# Designing an antibody against an Undibacterium DUF1311 protein

The target is a DUF1311 domain-containing protein from Undibacterium: MTALLTFISGAALAATSNADCSDRKNTIDITNCMMEKLDAKEVKLRKYLAAAQKQEKQTGGNDEELIETQKIWENYMRKHCGYLYSREPGSARYTESAECQLRLYDERIKEIWLAYLTYSDSTPPVLPDPKD

The starting antibody Fv, numbered sequentially along each chain: VH: DVQLQESGPSLVKPSQTLSLTCSVTGDKIKNDDISWIRKFPGNRLEYMGFVDDDGEISYNPSLKSRISITRDTSKNQYYLDLNSVTTEDTATYYCANDDDDYWGQGTLVTVSA VL: DIVLTQSPATLSVTPGNSVSLSCRASQSRFNFYHWYQQKSHESPRLLIKYDPDDSSGIPSRFSGSGSGTDFTLSINSVETEDFGMYFCQQDRFFKVTFGGGTKLEIK

All structures and binding effects here are computed estimates that await experimental confirmation.

## The VL aromatic residues

The first design is VL F32→V, replacing a ring that rests on target Y85. Under this mutation, predicted affinity goes down. The model gives no reliable placement, so the new contacts are unknown, though valine may be too short to replace the ring.

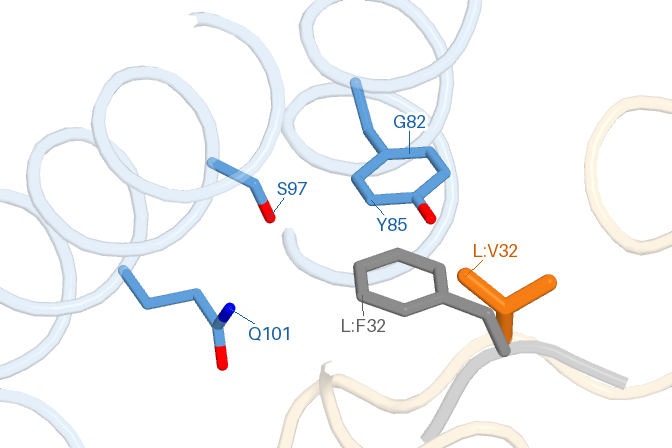
VL F32→V near target Y85, with the old side chain gray, the new one orange and target residues blue. Each close-up shows one of several predicted models, with close polar atoms joined by dashes; a bond that most other predictions lack is treated as absent in the text.

VL Y50→P removes a tyrosine that hydrogen-bonds to the backbone of target R78 and touches G82. The design is predicted to be indistinguishable from the reference, still the starting sequence. Proline meets target G82 and Y85, perhaps offsetting the lost bond. The tyrosine stays.

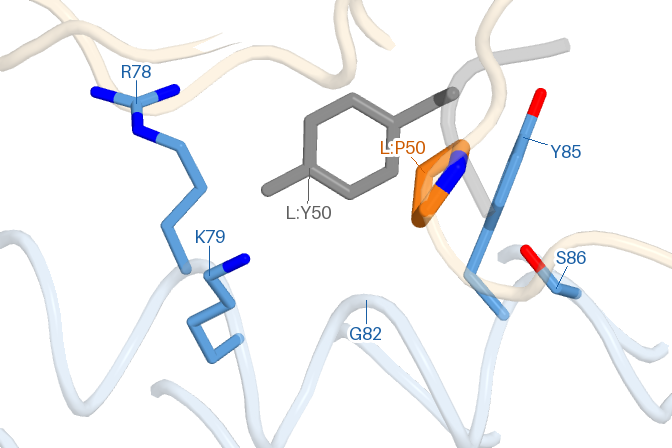
VL Y50→P with target R78, G82 and Y85.

VL F93→L and VL F94→I come together. The first ring contacts target T31, M35, L38, Y94 and A98, and the second I28, T31, S91 and Y94. The computed result is a gain in affinity, and this design becomes the reference. The binder shifts: VL L93 reaches target Y85 and S97, VL I94 reaches N32, and VH D33 and F50 engage target Y94. Smaller hydrophobic residues may let both chains settle better, but neither mutation can be credited alone.

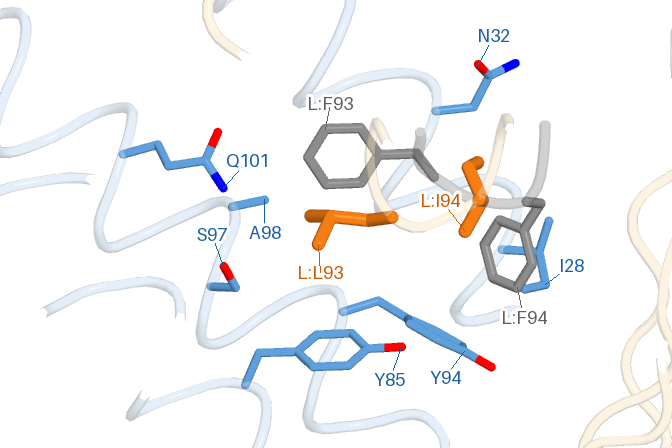
VL F93→L and F94→I with target I28, N32, Y85 and Y94.

The next design pairs VL Y50→L with VL L93→I. Here the tyrosine only grazes the target, while the leucine touches target T31, M35, Y85, Y94, S97 and A98. With both introduced, we expect steady binding. VL L50 remains peripheral and VL I93 keeps all those partners except T31, which may explain the lack of change. Neither is kept.

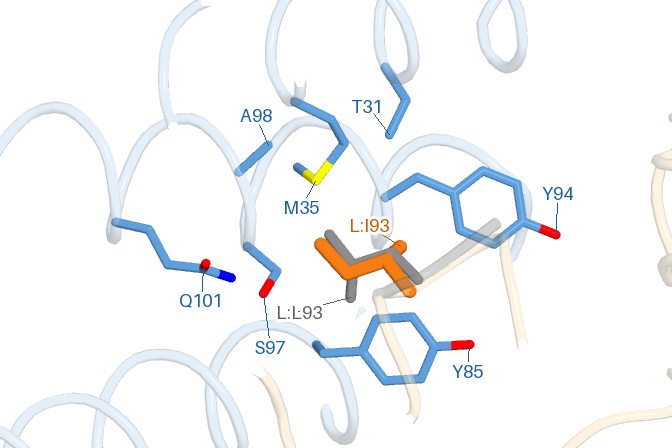
VL L93→I with target T31, M35, Y85 and Y94.

## CDR-H2 and the patch around target I28

VH D54→E alters a hydrogen-bond partner of target S91, while VL I94→E replaces a side chain lying against target I28, T31, N32 and Y94. Once both are in place, the binder is predicted to hold more loosely than the reference. The pose moves, VH E54 has no stable partner, and VL E94 retains only target N32. A charge on a largely hydrophobic patch is a plausible cause, although the lost hydrogen bond could also matter.

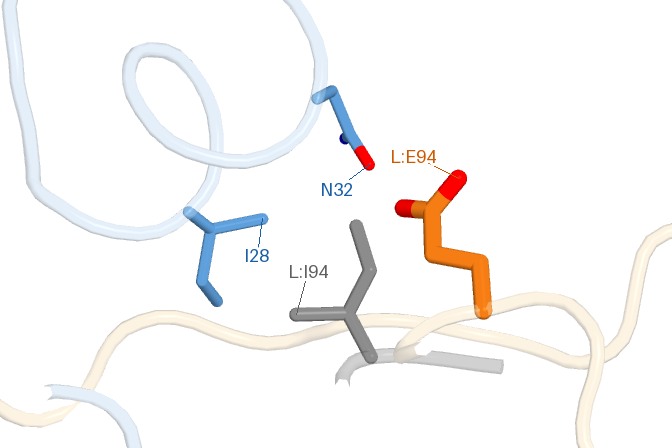
VL I94→E with target I28 and N32, the old binder superimposed on the new pose.

VH E56→D shortens a residue that touches target N26, T27 and I28 and hydrogen-bonds to the backbone of the latter two. Under this mutation, predicted affinity goes up, making it the reference. Aspartate keeps N26 and I28 but loses the hydrogen bonds, while VH S58 gains contact with target I28. The contacts do not readily explain the gain.

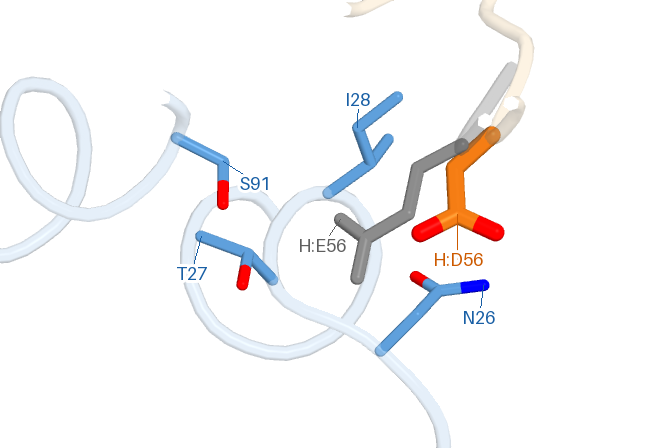
VH E56→D with target N26, T27 and I28.

## CDR-L1 and CDR-L3 along the target helices

VL F30→Y adds a hydroxyl to a ring lying among target M77, R78, Q101 and Y105. The design is predicted to be looser than the reference. Tyrosine keeps those neighbors and adds target L38, but forms no hydrogen bond. Its hydroxyl may give up water without compensation, or crowd the site.

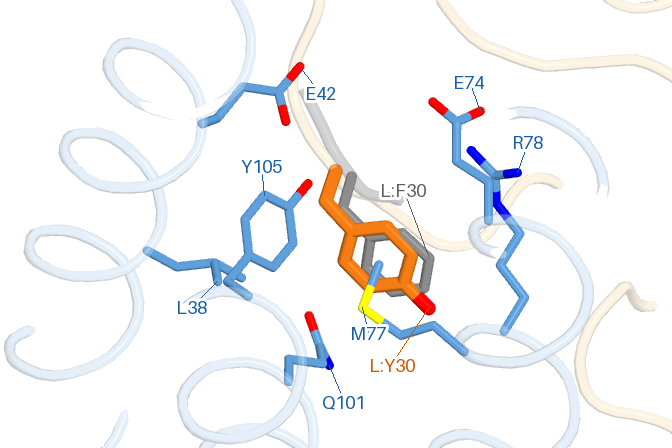
VL F30→Y with target L38, M77, R78, Q101 and Y105.

VL L93→N puts an amide where leucine touches target T31, Y85, Y94, S97 and A98. The prediction is no real difference, so leucine stays. Asparagine trades that packing for a hydrogen bond to the target Y94 backbone. Together with the isoleucine result, this suggests a position that accepts several medium-sized residues.

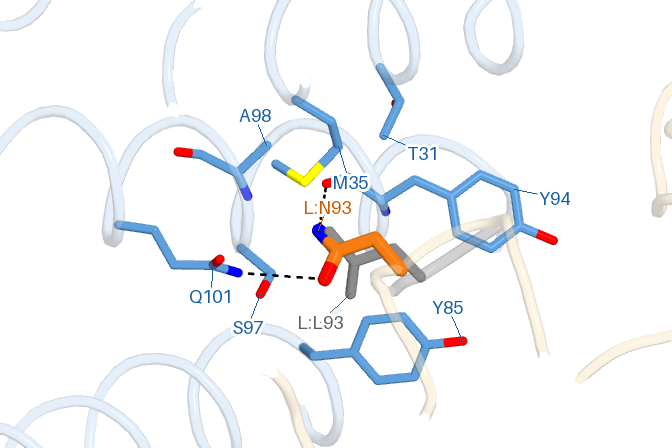
VL L93→N with target Y85, Y94 and A98.

VL R92→Y replaces an arginine that forms a salt bridge with target D39 and a hydrogen bond to the M35 backbone. With tyrosine introduced, we expect much looser binding. It contacts target M35 and L38 and hydrogen-bonds to D39, but a neutral hydroxyl is probably a poor substitute for the charge pair. VH D99 also loses target Y85 and R93, so the disruption extends to the other chain.

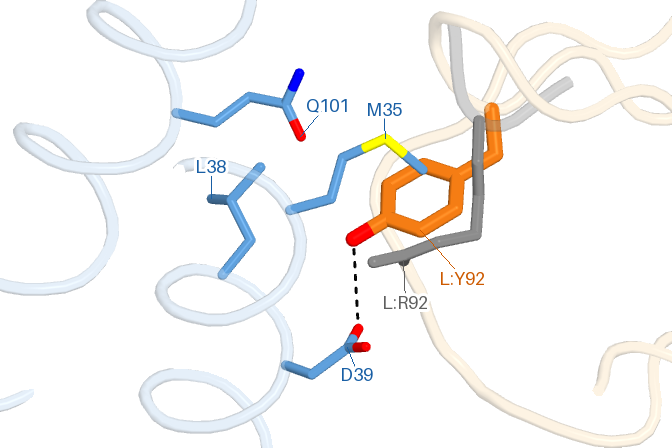
VL R92→Y with target M35, L38 and D39.

VL S28→D changes a serine that hydrogen-bonds to target E42. Once aspartate is in place, the binder is predicted to hold far more loosely than the reference. It finds no lasting partner, probably because E42 repels it, and several VH contacts with target S91 and Y94 disappear.

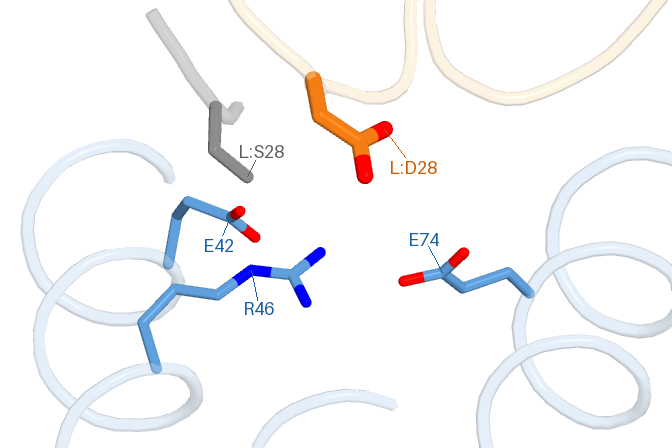
VL S28→D with target E42, R46 and E74.

## Around target R93 and Y85

VH N31→S shortens a residue that lies against target R93 and hydrogen-bonds to both R93 and the G90 backbone. Under this mutation, predicted affinity falls below the reference. Serine keeps only the bond to R93, suggesting that the longer amide is needed to bridge both partners.

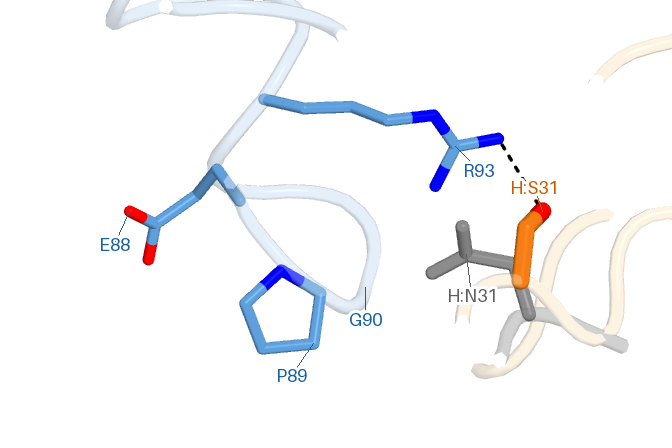
VH N31→S with target G90 and R93.

VL V96→R lengthens a residue with no consistent target contact. The design is predicted to be tighter, and becomes the reference. Arginine hydrogen-bonds to target Y85, which also gains VL F32 and Y50 as neighbors while losing VH D99. These gains apparently outweigh placing a positive charge near target R93.

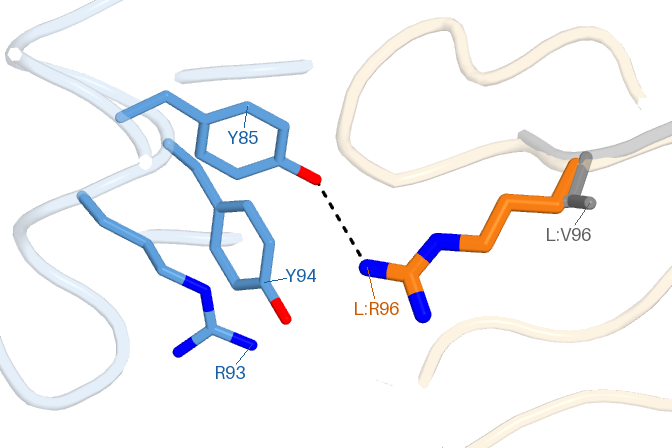
VL V96→R with target Y85, R93 and Y94.

## The flanks of the interface

VH D53→E, at a residue touching target G90, is combined with VL F30→A, which removes the ring from target M77, R78, Q101 and Y105. The prediction is no real difference, and neither is kept. VH E53 adds a hydrogen bond to the target S91 backbone, while VL A30 touches only L38 and Y105. Either the ring is dispensable or the two effects cancel.

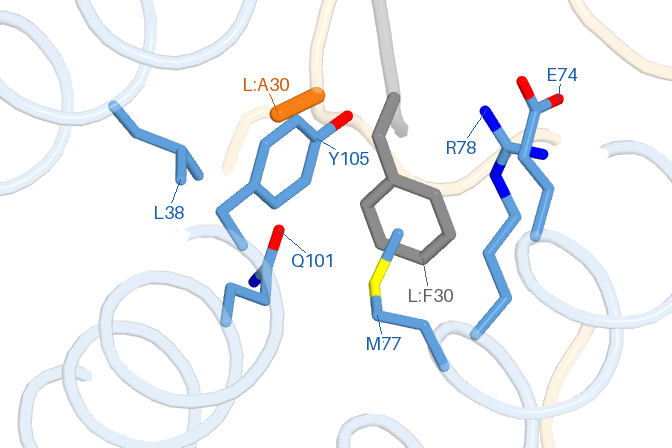
VL F30→A with target L38, M77, R78 and Y105.

VL K95→T replaces a lysine that just brushes target N32. With threonine introduced, we expect binding to match the reference. It makes no persistent contact, so this position probably contributes little, and lysine stays.

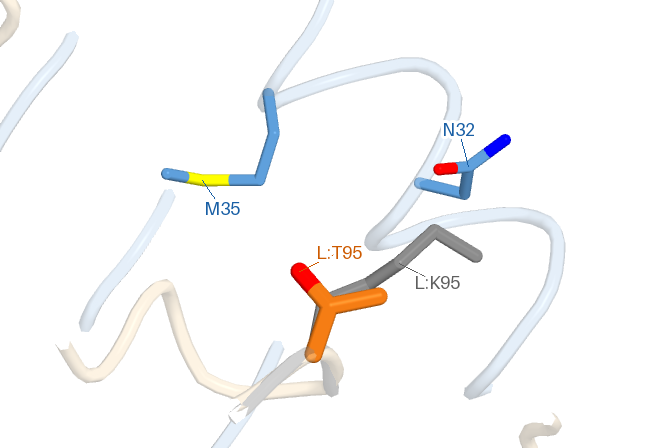
VL K95→T with target N32 and M35.

VH D53→E now appears alone, again starting from the contact with target G90. With glutamate in place, the binder is predicted to bind as before, and the reference stands. It gains hydrogen bonds to target S91, but VH D54 loses its own, perhaps an even exchange. This neutral result suggests that VL F30→A also costs little.

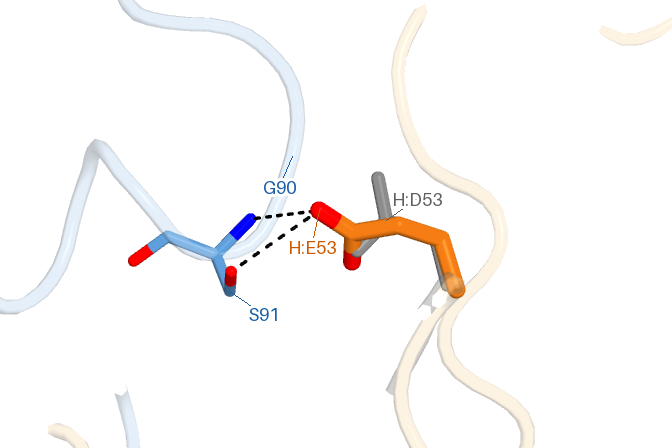
VH D53→E with target G90 and S91.

## CDR-L1 beside target R78

VL N31→A trims a side chain that makes only marginal contact with target R78. Under this mutation, predicted affinity goes up, and the design becomes the reference. The backbone of VL A31 now hydrogen-bonds to R78. Removing the amide may let the loop approach more closely.

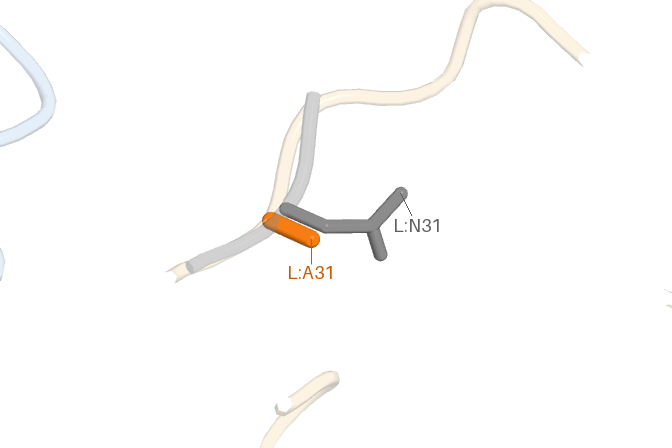
VL N31→A, with no target residue close enough to be drawn.

VL F32→V returns in this new setting, where the ring touches target R78, C81, G82 and Y85. The design is predicted to be looser than the reference. Valine reaches only Y85, and the backbone hydrogen bonds from VL A31 to target R78 and VL G68 to target E74 vanish. The ring seems both to fill space and to position its loop, consistent with the earlier loss here.

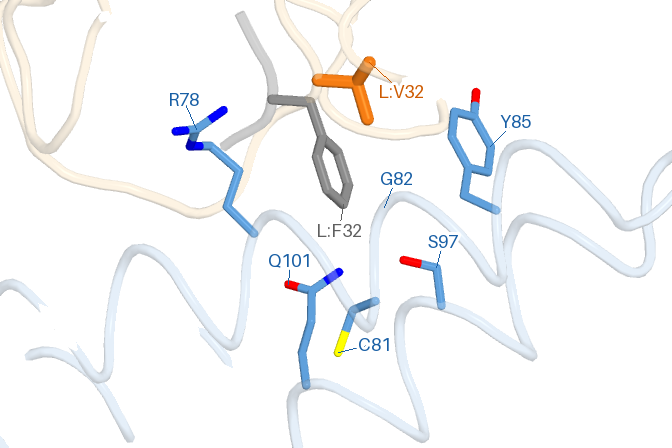
VL F32→V with target R78, C81, G82 and Y85.

## What the target wants from a binder

The best design carries VH E56→D with VL N31→A, F93→L, F94→I and V96→R. It is predicted to bind far better than the start, with a confidently modelled interface.

Its sequence is: VH: DVQLQESGPSLVKPSQTLSLTCSVTGDKIKNDDISWIRKFPGNRLEYMGFVDDDGDISYNPSLKSRISITRDTSKNQYYLDLNSVTTEDTATYYCANDDDDYWGQGTLVTVSA VL: DIVLTQSPATLSVTPGNSVSLSCRASQSRFAFYHWYQQKSHESPRLLIKYDPDDSSGIPSRFSGSGSGTDFTLSINSVETEDFGMYFCQQDRLIKRTFGGGTKLEIK

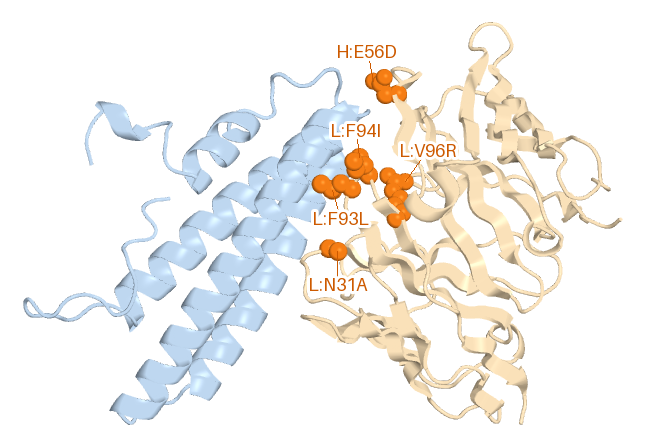
The final complex, with the target pale blue, the binder pale orange and side chains that differ from the start as orange spheres.

Around target Y85 and R78, the predictions favor a phenylalanine ring at VL 32, a small residue at VL 31 and an arginine reaching in from VL 96. On the patch around target I28, T31 and Y94, they favor leucine and isoleucine at VL 93 and 94 over two phenylalanines, although position 93 also tolerates isoleucine or asparagine.

Near target D39 and E42, they favor arginine at VL 92 and neutral serine at VL 28. On the VH side, they favor asparagine at 31 to bridge target G90 and R93, and aspartate over glutamate at 56. Salt bridges from VL R29 to target D39, and from VH D33 and D99 to target R93, also support the modelled interface, but these positions are untested.

The largest predicted losses come from an acid at VL 28 and from replacing VL R92 with tyrosine. The predictions also discourage valine at VL 32, tyrosine at VL 30, serine at VH 31 and, less certainly, an acid at VL 94. VL 50, VL 95 and VH 53 appear tolerant of the substitutions tried.